Nanobody variants against a Vagococcus PqqD family protein

Target, a PqqD family protein from Vagococcus (possibly one domain of it): MTTDDAQFLERVYKLSDNLHYDVAANQVTVYKSQNHWLQKLFRKLHVNIPEETKVMLDEYGSFVFQQIDGKKTVKEIGALLAQEQEEAAVHLYERLIIYLHHLETEENWLILVANPARQEHRSH

Starting nanobody, numbered sequentially along the chain like the target: QVQLVESGGGLVQPGRSLRLSCAASGYLLFFSDMAWYRQAPGKQRELVASISSSGSTKYADSVKGRFTISRDNGKNTVYLQMNSLKPEDTAVYYCNVGKGTYWGQGTQVTVSS

The two are predicted to dock like this:
Amino acid sequence: MTTDDAQFLERVYKLSDNLHYDVAANQVTVYKSQNHWLQKLFRKLHVNIPEETKVMLDEYGSFVFQQIDGKKTVKEIGALLAQEQEEAAVHLYERLIIYLHHLETEENWLILVANPARQEHRSH
Amino acid sequence: QVQLVESGGGLVQPGRSLRLSCAASGYLLFFSDMAWYRQAPGKQRELVASISSSGSTKYADSVKGRFTISRDNGKNTVYLQMNSLKPEDTAVYYCNVGKGTYWGQGTQVTVSS
């Protein structure tokens, strides 16, 4: 585990304020808007594309998503996931970090609420 | 829309290598098992290799030592490195995720002299 991974585990996230999603039978489906410029391009090309697309999460991805509350650290979410997943927890935190990093950077579904590595009260 | 997209297939000579990729769109599968199957004409589809979400791998006896399954922790992608290809490896290769719930359209691999 790298120092960056250890610091990632101390982060606190909340869901983006305008995120549209459903939960049914413990499965999360997120509805994401198409990129505005791509929508404009496809309309100029007379291609009919939907205004929203569905992204389905797997069983444990759905579980993790539902734990994101602006209060729990990534490490605390990992501890809850470990209780749900009886199979070997090898690489559990590595997978969790990769998943949440993807949700933050590629999907933009997360807002970072606290990051102990970037304290406002640092000297200067 | 949920899709699994295979790539990397083609026509190659015996003894050469290919690398297959499978990327998911419309479904985030960070905690799911992933697998490669293949089907030759007139034969049943067979498991080639699987990789669990924890990284544990399994291989068909006919490909052990020649094929390697791996997954990219950052891209929701699974790979099949196929070395020392033989004519009997000729088949359509399919990506599978989620207990057989989702299948790709397949990519053709043809090994001929």

All structures and binding outcomes described here came from computer prediction, and none was measured.

The first variant changed binder leucine 28 to histidine. This CDR1 leucine lay against target Val55, Leu57, His102 and Trp109, and its backbone hydrogen-bonded to the backbones of Met56 and Asp58. The calculation strongly disfavored the substitution, so the starting design remained the template, the best design so far. Histidine gained a hydrogen bond to target Glu107 but lost the His102 contact and the Asp58 backbone bond. A polar ring was probably a poor match for this largely hydrophobic site.

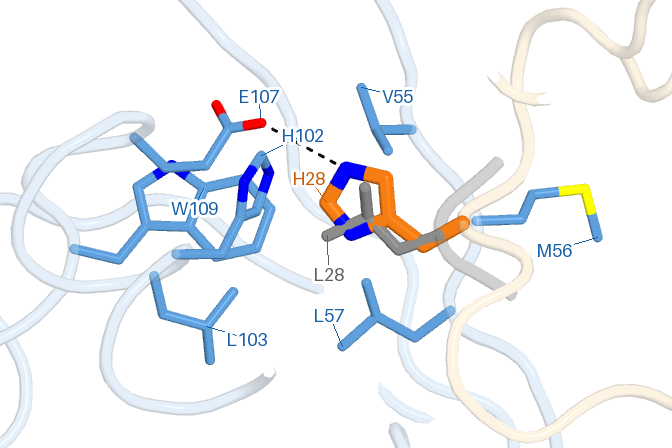
Leucine 28 (old side chain, gray) to histidine (new, orange), with target residues including Val55, Leu57, His102 and Glu107 in blue. Throughout, dashed lines are the polar contacts of just the one model drawn; the text follows the consensus of the predictions, so the two can differ.

Next, phenylalanine 30 to leucine altered a CDR1 residue that rested on target Ile98, Tyr99 and His102 and bonded to Asp58 through its backbone. This was predicted to be very harmful. No reliable binding arrangement emerged, suggesting that hydrophobicity alone could not replace a broad, flat ring on this helix.

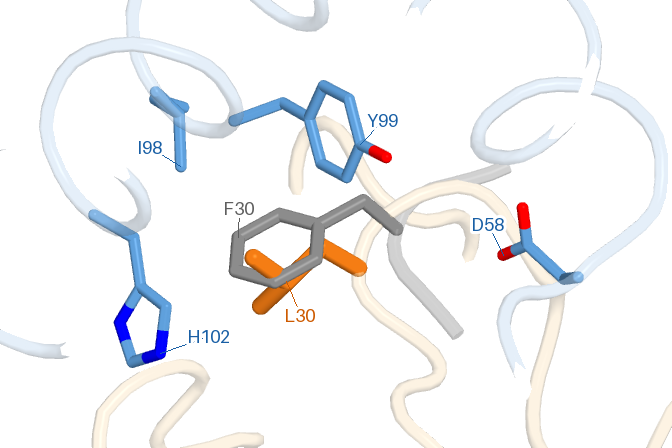
Phenylalanine 30 to leucine, with target Asp58, Ile98, Tyr99 and His102.

In CDR2, serine 52 to threonine was paired with serine 54 to glycine. Ser52 had no consistent target contact, and Ser54 only grazed target Val90, His91 and Arg95. The pair was favored by the calculation and became the template. Both new residues brushed target Glu87, and Gly54 also brushed Arg95. Glycine may have let the loop turn more easily, but such faint contacts did not explain the gain.

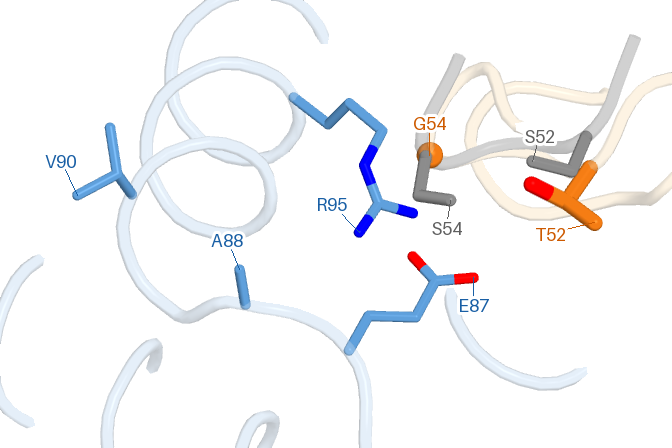
Serine 52 to threonine and serine 54 to glycine, with target Glu87, Val90 and Arg95.

A CDR1 variant combined tyrosine 27 to aspartate, phenylalanine 31 to glutamate and serine 32 to arginine. Tyr27 lay along target Met56, Leu57 and Asp58, Phe31 nestled among Tyr60, Gly61, Leu81, Arg95 and Tyr99, and both Phe31 and Ser32 hydrogen-bonded to Asp58. The set was heavily disfavored by the calculation. The model could not place the nanobody with confidence, perhaps because two rings had given way to acids near the target's acidic Asp58.

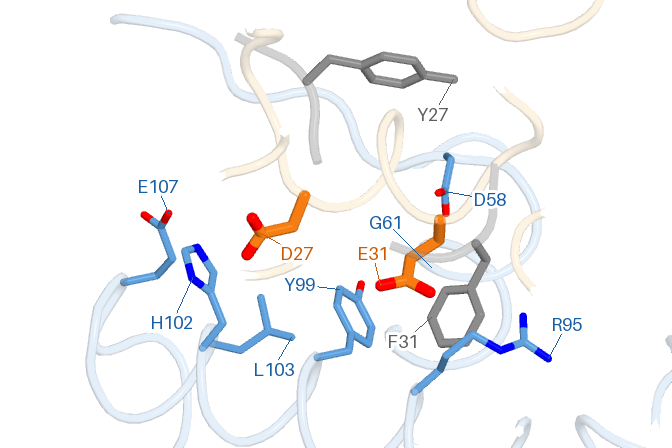
Tyrosine 27 to aspartate and phenylalanine 31 to glutamate, overlaid on the template's pose near target Asp58, Arg95 and Tyr99.

Leucine 28 to tryptophan came with phenylalanine 30 to methionine, changing the residues on either side of target His102. The prediction was of severe harm, and the binding geometry became uncertain. Tryptophan may have been too bulky for the leucine site, and methionine too flexible to stand in for a ring.

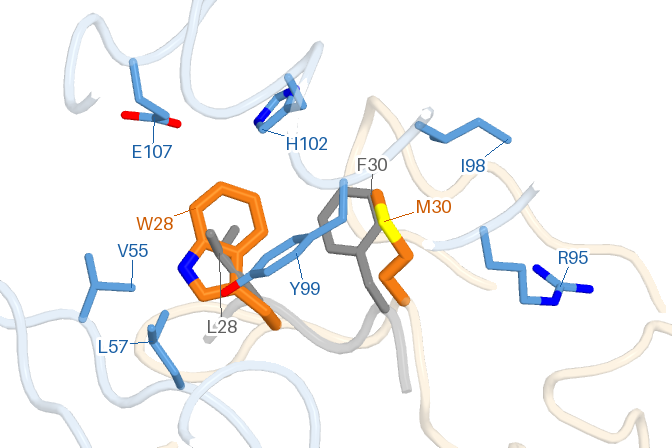
Leucine 28 to tryptophan and phenylalanine 30 to methionine, with target Val55, Leu57, Tyr99 and His102.

Another variant joined tyrosine 27 to phenylalanine, phenylalanine 30 to leucine and, in CDR3, tyrosine 102 to tryptophan. The first two sat on the target's Met56 strand and Tyr99 helix respectively, while binder Tyr102 only skimmed target Gln27 and Met56. The calculation strongly disfavored it and gave no dependable complex. Leucine 30 had done as much alone, so little was learned about the other substitutions.

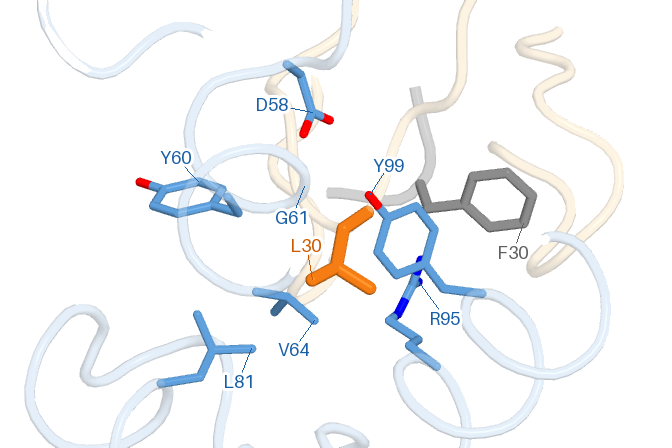
Phenylalanine 30 to leucine, with target Asp58, Tyr60, Leu81 and Tyr99.

Leucine 28 to tyrosine, leucine 29 to phenylalanine and phenylalanine 31 to glycine were then made together. Leu28 and Phe31 occupied the target sites by Trp109 and Leu81, whereas Leu29 just reached Asp58. The combination was predicted to be highly harmful. Tyr28 added hydrogen bonds to target His102 and Glu107, Phe29 stayed peripheral, and Gly31 kept only its backbone bond to Asp58. Binder Phe30 left target Ile98 and His102 for Tyr60, Gly61 and Leu81, apparently filling the vacated hollow at the expense of its own site.

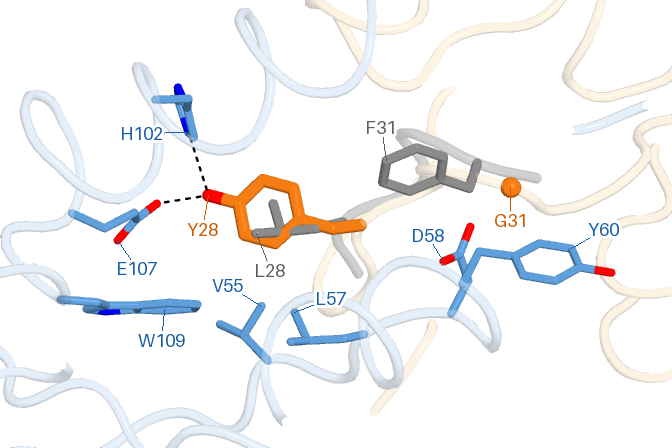
Leucine 28 to tyrosine and phenylalanine 31 to glycine, with target Asp58, Tyr60, His102 and Glu107.

Phenylalanine 30 to methionine returned alongside serine 53 to lysine. Phe30 covered target Ile98, Tyr99 and His102, and Ser53 in CDR2 hydrogen-bonded to Arg95. The calculation came down heavily against the pair. Met30 shifted toward target Tyr60, Gly61, Val64 and Leu96, keeping Tyr99 and adding a backbone bond to Arg95. Lys53 lost the serine's bonds and leaned on Tyr60. Either the missing ring or a positive charge near Arg95 could have been responsible.

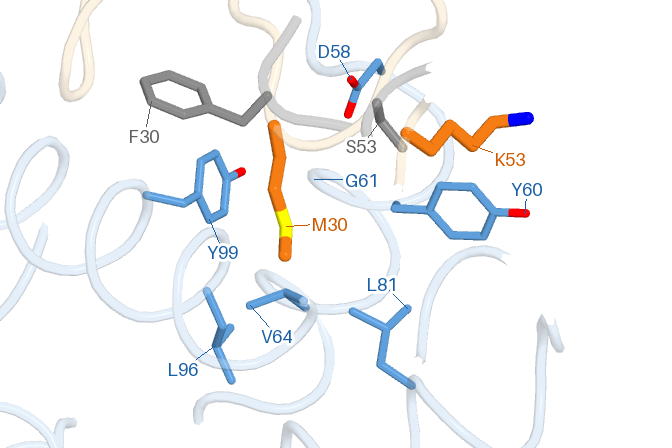
Phenylalanine 30 to methionine and serine 53 to lysine, with target Tyr60, Val64, Leu96 and Tyr99.

Tyrosine 27 to lysine, leucine 29 to glutamine and phenylalanine 31 to glutamate replaced residues that all touched target Asp58, with Phe31 also reaching Leu81 and Tyr99. This variant was predicted to be very harmful. Its placement was unresolved, plausibly because strongly polar side chains could not supply the lost nonpolar packing.

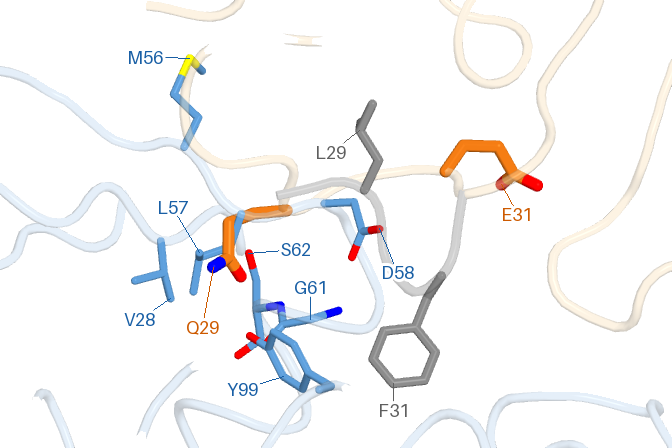
Leucine 29 to glutamine and phenylalanine 31 to glutamate, overlaid on the template's pose near target Asp58, Gly61 and Tyr99.

Leucine 29 to methionine was tested alone, at a position that only brushed target Asp58. It was predicted to be helpful and was carried into the template. Methionine made the same slight contact, so the interface offered no explanation, though an effect on the shape of CDR1 was possible.

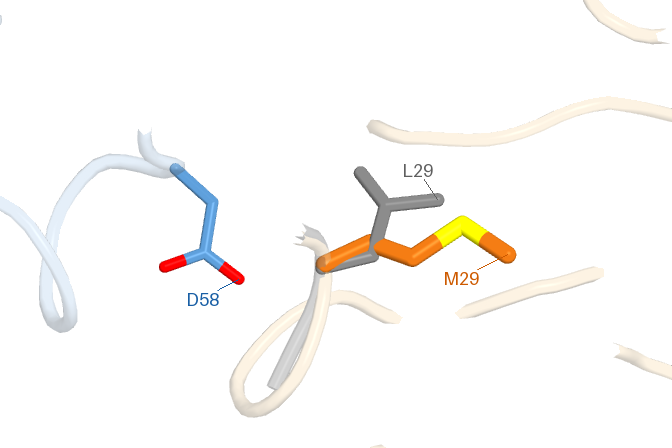
Leucine 29 to methionine, with target Asp58.

Threonine 101 to valine changed a CDR3 residue with no lasting target contact. The substitution was predicted to be harmless but no improvement, and it was not kept. Valine also stayed clear of the target, which probably explained the indifference. Binder Ser53 lost its packing against target Arg95 without evident cost.

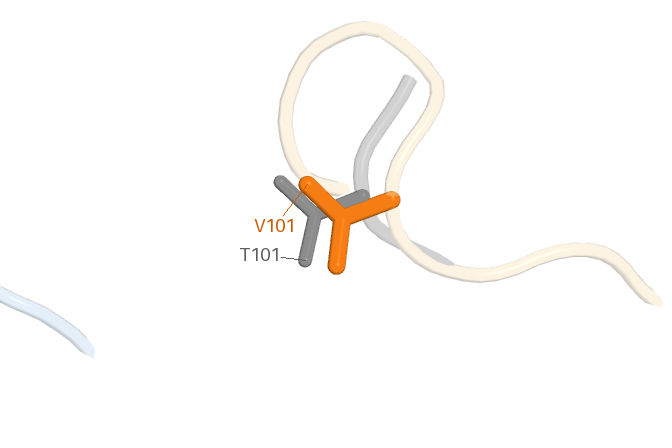
Threonine 101 to valine, with no target residue near enough to be drawn.

Phenylalanine 30 to leucine and phenylalanine 31 to leucine, both at residues flanking target Tyr99, were combined with serine 53 to lysine, at a residue touching Arg95. The calculation strongly disfavored the result. No convincing complex formed, in keeping with the earlier effect of leucine 30 alone.

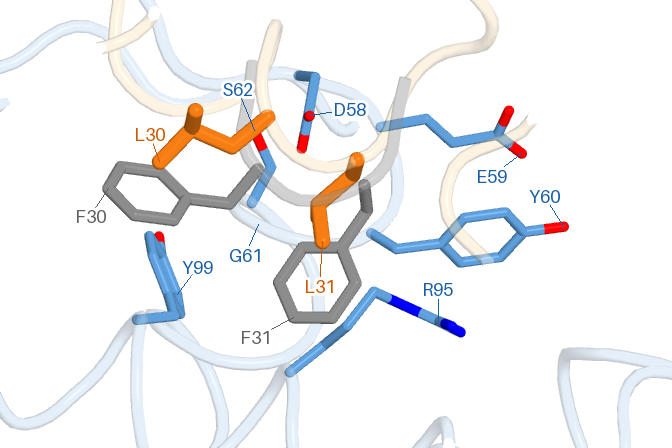
Phenylalanines 30 and 31 to leucine, overlaid on the template's pose near target Tyr60, Arg95 and Tyr99.

The next variant carried glycine 26 to phenylalanine, leucine 28 to isoleucine and phenylalanine 31 to asparagine. Gly26 and Leu28 both paired with the backbone of target Met56, and Phe31 filled the hollow by Tyr60 and Leu81. Great harm was predicted, with no settled binding mode. Added bulk at 26 or branching near the backbone at 28 may have upset the pairing, and asparagine was probably too small and polar for the hollow.

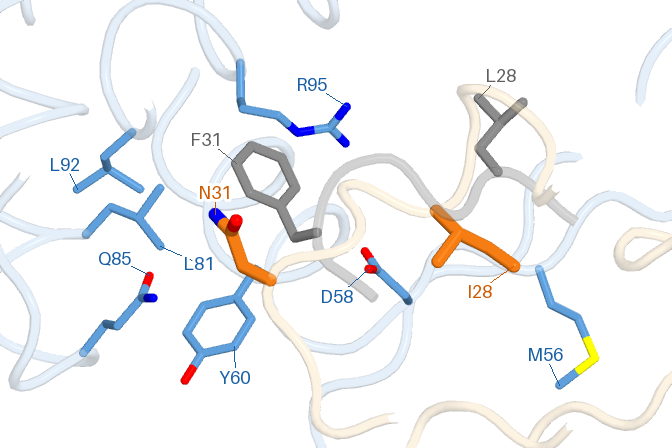
Leucine 28 to isoleucine and phenylalanine 31 to asparagine, with target Met56, Tyr60, Leu81 and Arg95.

Aspartate 33 to proline and methionine 34 to alanine in CDR1 were made with lysine 58 to asparagine in CDR2. None of these binder residues held a regular target contact. The calculation favored the set, and it became the template. The new residues also stayed off the target, but binder Ser53 now packed against target Tyr60, the Gly54 backbone bonded to Glu87, and binder Lys99 formed a salt bridge with Glu59. Binder Val2 left target Met56, Ser32 gave up a hydrogen bond to Asp58, and Ser53 stopped packing on Arg95. The benefit was probably indirect, through repositioned loops, and could not be assigned to one substitution.

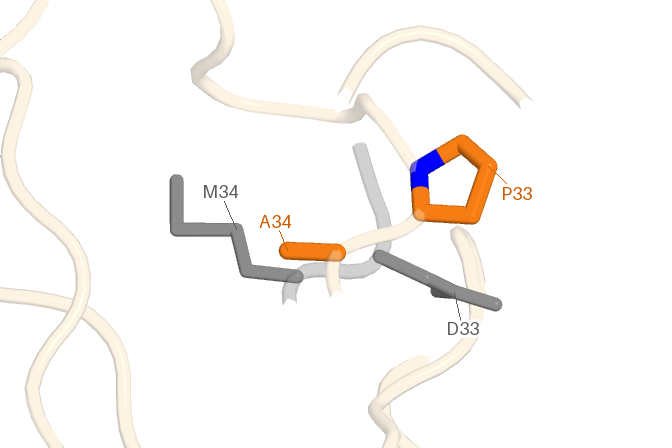
Aspartate 33 to proline and methionine 34 to alanine, with no target residue near enough to be drawn.

Tyrosine 27 to arginine and phenylalanine 30 to aspartate exchanged the rings lying on target Met56 and on Ile98, Tyr99 and His102. The pair was sharply disfavored by the calculation. The complex was poorly defined, likely because charged groups suited these packing surfaces badly.

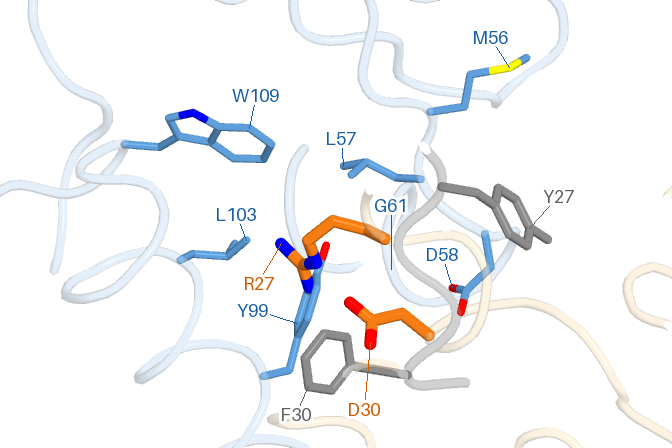
Tyrosine 27 to arginine and phenylalanine 30 to aspartate, overlaid on the template's pose near target Met56, Asp58 and Tyr99.

Methionine 29 to serine was paired with threonine 52 to serine. Met29 grazed target Asp58, and Thr52 by now hydrogen-bonded to Glu87. This was predicted to be harmful, though less so than the earlier losses. Both serines kept those contacts, and binder Ser32 regained its bond to Asp58, so the contacts did not account for the decline.

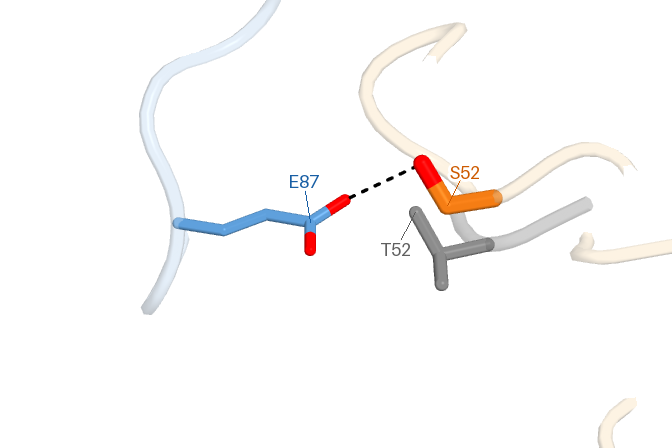
Threonine 52 to serine, with target Glu87.

Leucine 28 to tyrosine and phenylalanine 30 to tyrosine, both beside target His102, were joined by glycine 54 to glutamate. The Gly54 backbone bonded to target Glu87 and Val90. The calculation strongly disfavored this variant. Tyr28 bonded to target Glu107 but lost Trp109, while Tyr30 kept its packing and bonded to His102. Glu54 lay against Arg95 with its charge close to Glu87, and CDR2 lost its hydrogen bonds to Glu87, Val90 and Arg95. Repulsion may have displaced that loop, though the tyrosines could also have contributed.

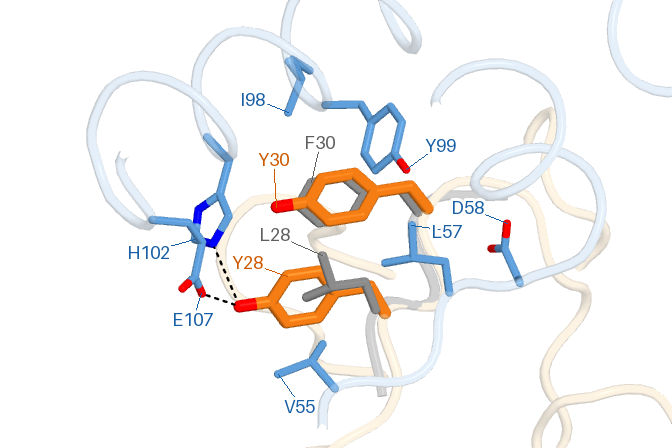
Leucine 28 and phenylalanine 30 to tyrosine, with target Ile98, Tyr99, His102 and Glu107.

Tyrosine 27 to lysine and serine 32 to alanine altered two neighbors of target Asp58, the tyrosine also covering Met56. The pair was predicted to be very harmful, and no trustworthy arrangement was found. With Leu28, Phe30 and Phe31 intact, this suggested that the ring at 27, the hydroxyl at 32 or both also mattered.

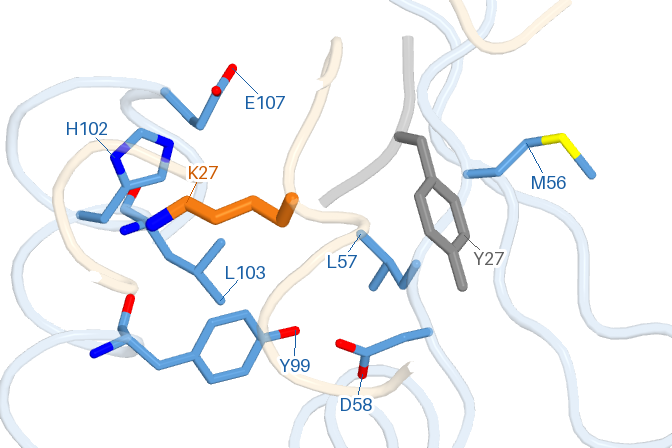
Tyrosine 27 to lysine, overlaid on the template's pose near target Met56, Leu57 and Asp58.

Tyrosine 27 to asparagine, leucine 28 to arginine and phenylalanine 31 to glutamate replaced residues resting on target Met56, Trp109 and Leu81 respectively. The calculation heavily disfavored them. The nanobody had no clear position on the target, probably because much of its hydrophobic contact surface had turned polar.

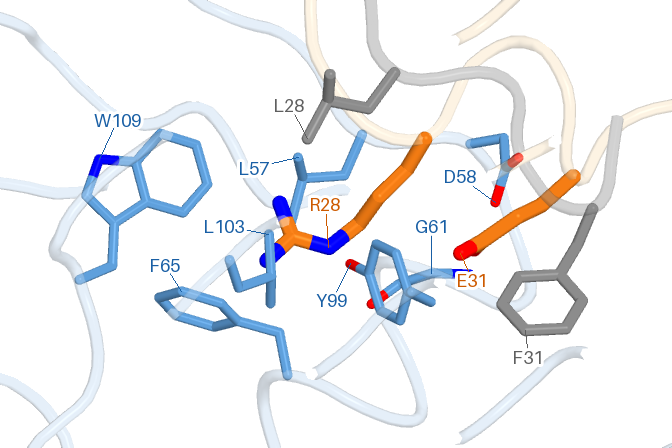
Leucine 28 to arginine and phenylalanine 31 to glutamate, overlaid on the template's pose near target Leu57, Tyr99 and Trp109.

The best design overall carried Met29, Pro33, Ala34, Thr52, Gly54 and Asn58. The calculation favored it by a wide margin over the start and modelled its interface with confidence.

Final nanobody: QVQLVESGGGLVQPGRSLRLSCAASGYLMFFSPAAWYRQAPGKQRELVASITSGGSTNYADSVKGRFTISRDNGKNTVYLQMNSLKPEDTAVYYCNVGKGTYWGQGTQVTVSS

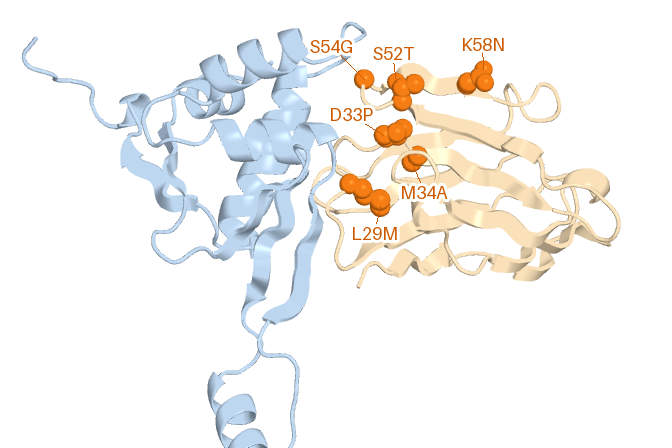
The whole final complex, with the target pale blue, the nanobody pale orange and side chains that differ from the start as orange spheres.

The predictions favored a binder whose CDR1 backbone paired with target Met56 and Asp58 through Gly26 and Leu28, with residues 30 to 32 also bonding to Asp58. They favored leucine at 28 against target Val55, Leu57, His102 and Trp109, and phenylalanine at 30 against Ile98, Tyr99 and His102. They also supported keeping binder Phe31 in the hollow by target Tyr60, Leu81 and Tyr99, and Tyr27 over Met56, although neither was changed alone.

Around that core, the calculation preferred small, uncharged CDR2 residues, with Thr52, Ser53, Gly54 and Ser56 offering hydrogen bonds to target Glu87, Val90 and Arg95. Binder Lys99 added a salt bridge to target Glu59. The predicted gains came from positions with little or no target contact beforehand, including methionine at 29. The predictions argued against variants that removed the CDR1 rings, put charges at their positions or at 53 and 54, or traded the fit of Leu28 for extra hydrogen bonds.